The target is an Imm50 family immunity protein from Streptomyces. Its site is an exposed β-sheet edge, with the adjoining sheet face and loops.

Target sequence: MTTSSWRELLDDSGGIEKFYEFGPELSSCNLIYLHMDERGQSLTMSLEADEPFNLPRGGDFPEGCNIIAFHLSFFGIKDLEFNGWQSRPGKRVKIFKNHSDGSIYASITSCEEFVKFTADSVSVIYSQARRKAAE

Starting minibinder, 93 residues: QKFKNPKARARVLKTPKREVLVVIYGNMIFIRVRDLKDDETFGSFFFFSDRNIEDLKEPLKEFLKQIFPDDDDDDELDELLEFLEEFLEEFFQ

Predicted complex (target, then binder):
Amino acid sequence: MTTSSWRELLDDSGGIEKFYEFGPELSSCNLIYLHMDERGQSLTMSLEADEPFNLPRGGDFPEGCNIIAFHLSFFGIKDLEFNGWQSRPGKRVKIFKNHSDGSIYASITSCEEFVKFTADSVSVIYSQARRKAAE
Amino acid sequence: QKFKNPKARARVLKTPKREVLVVIYGNMIFIRVRDLKDDETFGSFFFFSDRNIEDLKEPLKEFLKQIFPDDDDDDELDELLEFLEEFLEEFFQ
């Protein structure tokens, strides 16, 4: 099993490798919120991964945790398209590198709605194990 | 079919150093900060996937902590955090 291809695009992995040797699949992560701040022309996605941890045996692992919360931050935003945002779960996140110019293409999709943009770079700015109650 | 415009709710807190406007519109939150010393203003937008109040509180508090670096003899951050929490709880009850 190789590293997830989206993680190869990161300028900074933000410590997510401490919880996952490979993965998580970005499209299966839960998007909690999108944050845009005028000062930095940046866009941050707050995500939660609930795939089982795959740390090596004997690694330091927070007891009782069931998710990894992390932020995926994009810098140098261009060509932002924003078409609808309803309060519902199931928004899917994808990123890939545009080989023609090296930029990062990103999308959030749910049914007919989407947010799409390009960015100069992307990083995970932190990651943290958490215990999230069921329901 | 009845069409309804969602209503925005807004509150303003003014401290000696800053004026903070918080607008909540559905699952979208806009925060505008105006520095009273130099009148510089900026805005920040949060778009939440769900209206779980617990998911809203932490990111908004962290945002305020980033904006307002600690001042040892000033309770401005504490006042802003209390204001935000009260507004969120009032809105999402």

All structures and binding outcomes here are computed, with nothing measured at the bench. The binder's fourth strand, residues 42 to 48, pairs backbone to backbone with target L34, M36 and E38, while its first helix lies over target I32 and Y33. Each step alters the parent, the best design so far.

Step 1. Binder F63, in the helix, grazes target H35, D37 and R39. Would you expect F63V to loosen the binder's hold?

Prediction: Yes, it loosens. Valine settles against target Y33 and H35, so the contacts alone do not explain the loss.

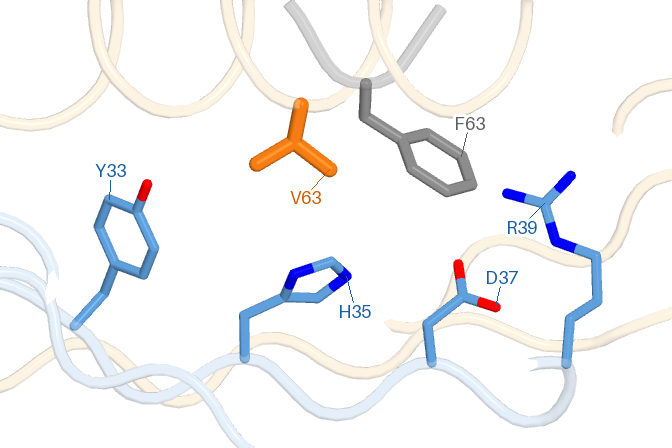
F63V beside target Y33, H35, D37 and R39, with the old side chain gray, the new one orange and target residues blue. Only one of the repeated predictions is pictured each time, with dashes for its possible hydrogen bonds; the text follows the consensus of the predictions, so the two can differ.

Step 2. Binder F42 rests on target R39, loop residue R51 on target S87, and helix residue D55 on target I32, near the target's like-charged E48. Should F42A, R51H and D55M together keep, gain or lose binding?

Prediction: Likely to lose it. Methionine still meets target I32, but alanine leaves target R39 and histidine only brushes target S87. Lost packing may outweigh any relief from charge repulsion.

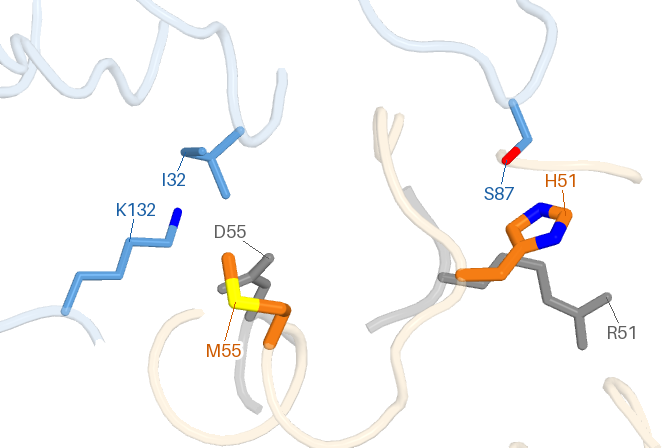
D55M and R51H with target I32, S87 and K132.

Step 3. Binder S44 hydrogen-bonds to target H35 and D37, F45 pairs with the backbone of target M36, and loop residue D50 skims target S87. Is the variant with S44R, F45M and D50N a stronger binder than the parent?

Prediction: No, far weaker. Arginine lies against target H35 without serine's hydrogen bonds, while the other positions change little in their contacts. Arginine may be too long here, though its effect is not isolated.

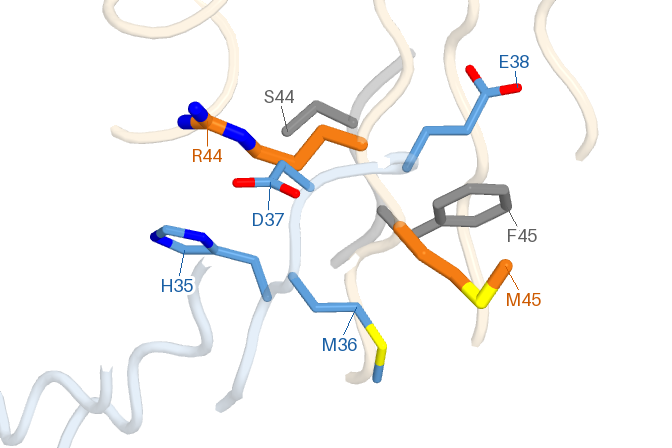
S44R and F45M with target H35, M36, D37 and E38.

Step 4. Binder loop residue N27 touches target S87, and D55 target I32; binder F48 leans on target Y33 and bonds through its backbone to target W85. Your call on N27P, F48L and D55L: keep, cut, or indifferent?

Prediction: Cut; binding worsens. Proline shifts to target W85, and L55 stays on target I32. Binder L48 gains a backbone bond to target S87 but leaves target Y33. No single replacement can be blamed.

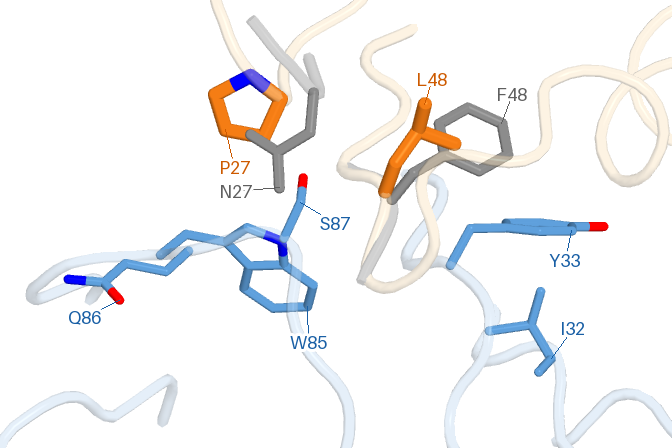
F48L and N27P with target Y33, W85 and S87.

Step 5. Binder F45 holds target M36 through its backbone. Does F45A compromise binding?

Prediction: Yes, it does. The binder shifts, its F46 taking over the pairing with target M36 and its S44 that with target E38. A large side chain at 45 probably helps keep the strand in register.

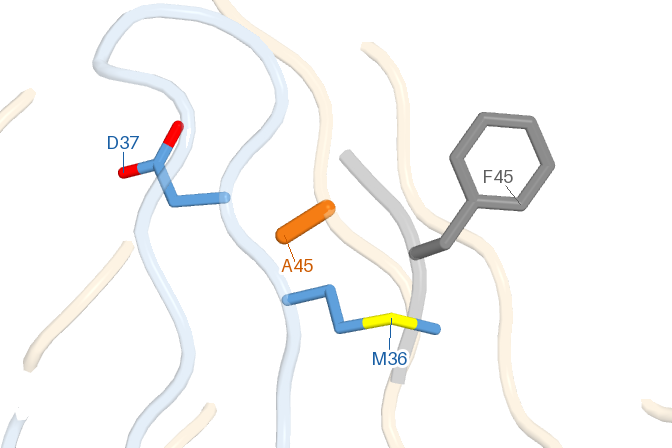
F45A near target M36 and D37, with the old binder laid onto the new pose.

Step 6. Binder F42 meets target R39, helix residue P59 sits on target Y33, and F63 lightly touches target H35, D37 and R39. Assume F42L, P59D and F63V are introduced. Does binding drop?

Prediction: Yes, sharply. No reliable bound arrangement emerges, so there are no new contacts to interpret.

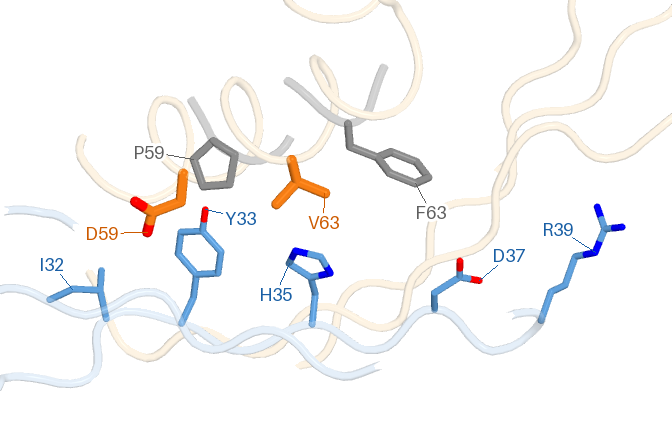
F63V and P59D with target I32, Y33, H35, D37 and R39.

Step 7. Binder F42 lies against target R39. Would you expect F42M alone to loosen the hold?

Prediction: Yes, it loosens. Methionine leaves the arginine and merely grazes target E38. A flat aromatic ring may suit arginine's charged group better than a flexible chain does.

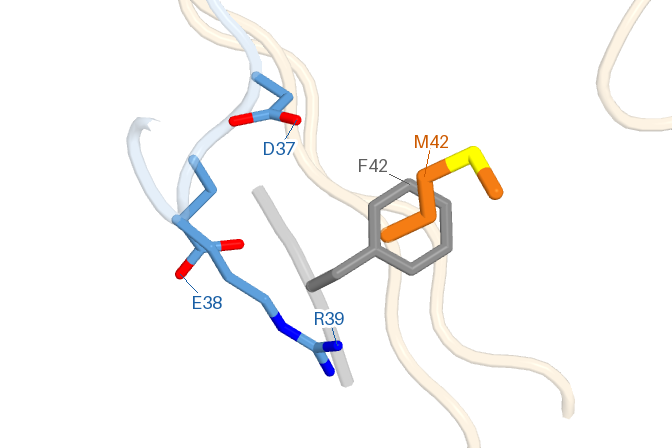
F42M with target D37, E38 and R39.

Step 8. Binder S49, just past the strand, hydrogen-bonds to the backbones of target L31, I32 and R88 and touches target K91. Should S49F keep, gain or lose binding?

Prediction: Likely to lose it. The ring spreads over target L31 to L34, W85 and K91, but the bonds to target L31 and R88 go, as does binder F48's bond to target W85. Added packing apparently cannot repay them.

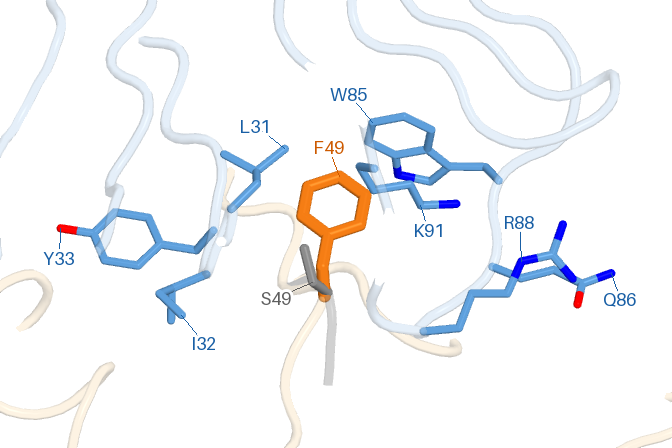
S49F among target L31, I32, W85, R88 and K91.

Step 9. Binder F46, in mid-strand, presses on target Y33 and H35. Is the F46L variant a stronger binder than the parent?

Prediction: Yes, stronger, and it becomes the parent. Leucine keeps target Y33, although binder F48 loses it. Binder P59, E62 and F63 gain packing against target I32, Y126 and Y33, respectively, suggesting that the smaller side chain lets the helix settle closer.

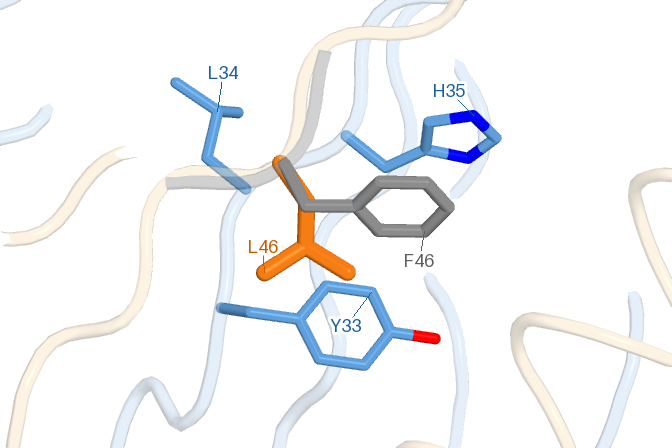
F46L with target Y33, L34 and H35.

Step 10. Binder F42 still rests on the positively charged target R39. Give me a call on F42E: keep, cut, or indifferent?

Prediction: Cut; binding worsens greatly. Glutamate forms a salt bridge with target R39, yet binder S44 and Q66 lose hydrogen bonds to target D37 and T44. The target's nearby acidic D37 and E38 may make a negative charge unwelcome.

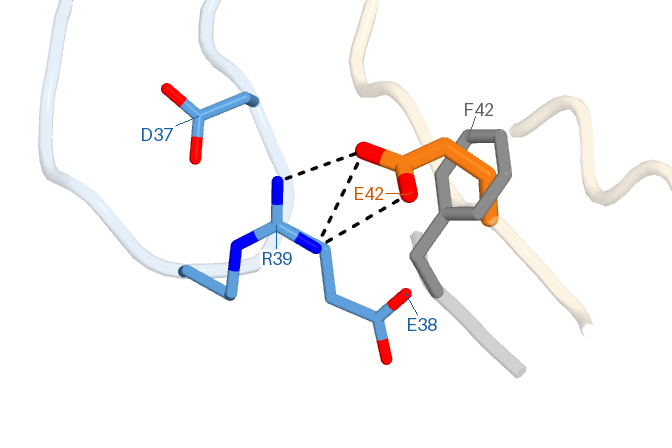
F42E with target D37, E38 and R39.

Step 11. Binder S44 hydrogen-bonds to target H35 and D37 and to the backbone of target M36. Can you tell me if S44T compromises binding?

Prediction: Yes, binding suffers. Threonine keeps the other bonds but only packs against target D37. Perhaps its added methyl leaves the hydroxyl less well placed.

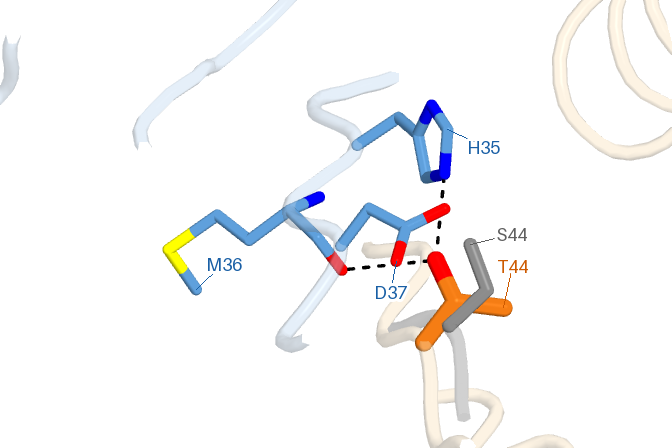
S44T with target H35, M36 and D37.

Step 12. Binder Q66, in the helix, hydrogen-bonds to target T44. Suppose Q66K is introduced. Does binding drop?

Prediction: Yes, it drops. Lysine lies along target H35 and T44 without that bond, so a neutral amide seems the better partner for this polar patch.

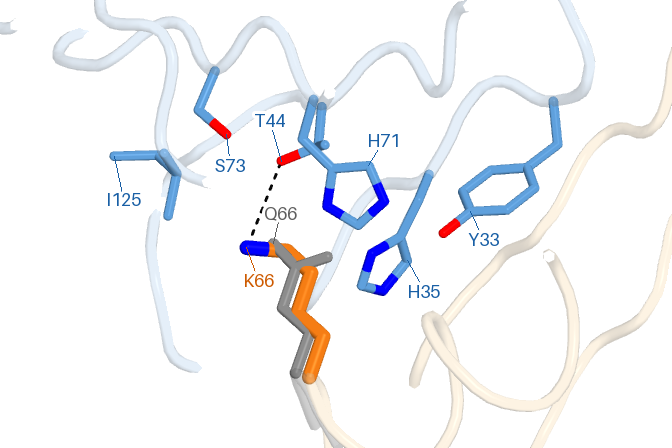
Q66K with target H35, T44, H71 and I125.

Step 13. Binder F48 now engages only target W85, through its backbone. Would you expect F48V to loosen the hold?

Prediction: No, it tightens, and the replacement is carried forward. The backbone bond survives, and binder Q66 gains a hydrogen bond to target H35. The ring has probably become dispensable, and valine is well suited to strands.

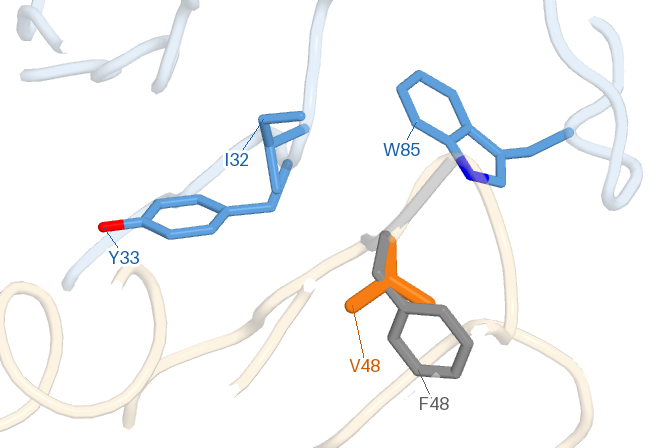
F48V with target I32, Y33 and W85.

Step 14. Binder G43 and F45 pair with the backbones of target E38 and M36, and between them S44 hydrogen-bonds to target H35 and D37. Should G43N, S44V and F45Y together keep, gain or lose binding?

Prediction: Likely to gain it, and all three join the parent. The pairing persists, asparagine and tyrosine both hydrogen-bond to target E38, and tyrosine also covers target M36. Valine trades serine's bonds for packing on the same residues. Fuller engagement of target E38 may help, but the credit belongs to the set.

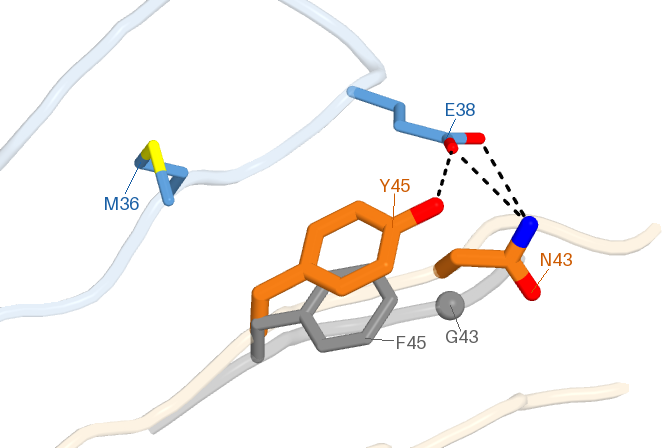
F45Y and G43N with target M36 and E38.

Step 15. Binder S49 bonds to the backbones of target L31, I32 and R88; binder E62 touches target Y126, and F63 target Y33 and H35. Is the variant with S49N, E62F and F63Y stronger than the parent?

Prediction: No, far weaker. Asparagine adds a hydrogen bond to target K91, phenylalanine reaches target H71 and I125, and tyrosine bonds to target D37 while leaving target Y33. Binder V44, Y45 and P59 each lose some packing, so the added bulk may disturb the existing fit.

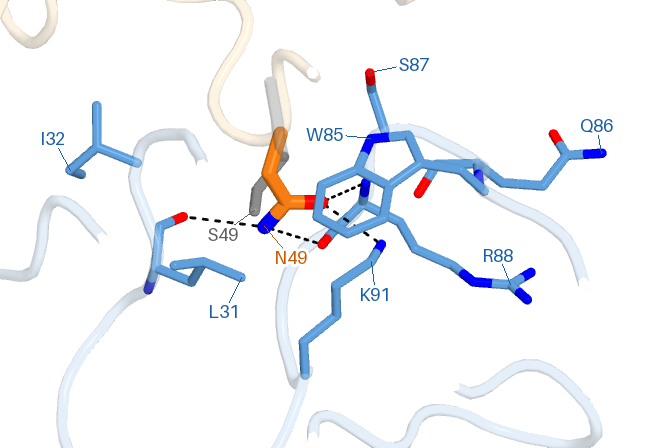
S49N among target L31, I32, W85, R88 and K91.

Step 16. The backbone of binder V48 bonds to target W85 and S87. Your call on V48L: keep, cut, or indifferent?

Prediction: Indifferent; binding is about flat, and the parent retains valine. Leucine makes the same bonds, presumably because they do not involve the side chain.

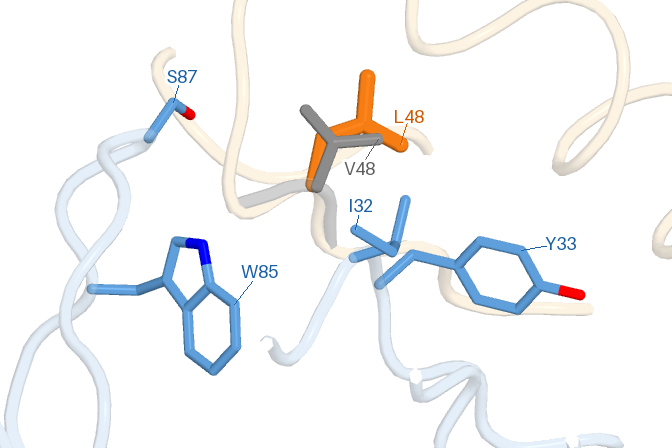
V48L with target I32, Y33, W85 and S87.

Step 17. Binder F42 remains against target R39. Does F42Q compromise binding?

Prediction: Yes, severely. Glutamine finds no lasting partner, and binder V44, Y45 and Q66 lose interactions with target D37, M36 and T44, respectively. The ring may steady the interface well beyond its own contact.

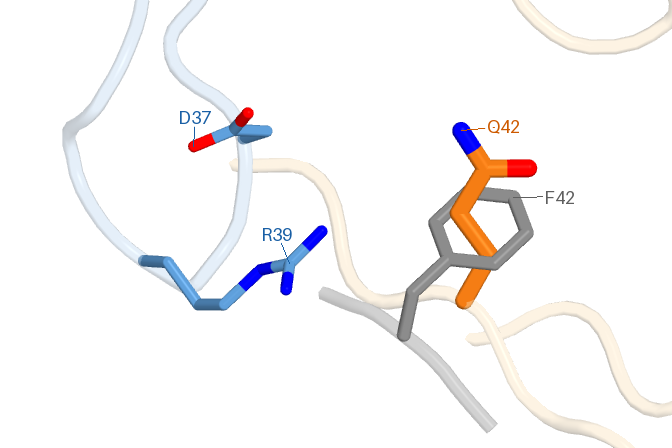
F42Q with target D37 and R39.

The best design comes from step 14 and carries G43N, S44V, F45Y, F46L and F48V. It is predicted to bind far better than the start, with a confidently modelled interface.

Final sequence: QKFKNPKARARVLKTPKREVLVVIYGNMIFIRVRDLKDDETFNVYLFVSDRNIEDLKEPLKEFLKQIFPDDDDDDELDELLEFLEEFLEEFFQ

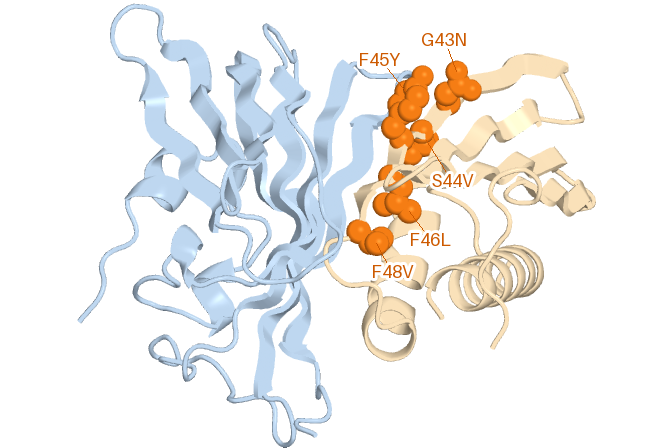
The final complex, with the target pale blue, the binder pale orange and side chains that differ from the start as orange spheres.

So what does this target want? The predictions favor a binder strand paired along target I32 to E38. Phenylalanine at binder position 42 meets target R39 at one end, and a small serine at 49 bonds to the target's backbone at the other. Between them, binder F47, never varied, nestles against target L34, M36, F82 and W85. Aliphatic side chains are preferred at 46 (leucine) and 48 (valine or leucine). Binder N43, V44 and Y45 are favored as a group, supplying hydrogen bonds to target E38 and packing beside it. On the helix, binder P59 and F63 cover target I32, Y33 and H35, while the amide of Q66 bonds to target H35, T44 and H71.

The predictions argue against giving up the ring at binder position 42, even for a salt bridge, and against alanine at 45, bulk at 49, valine at 63 or lysine at 66. They also counsel caution toward new contacts that come at the cost of established ones.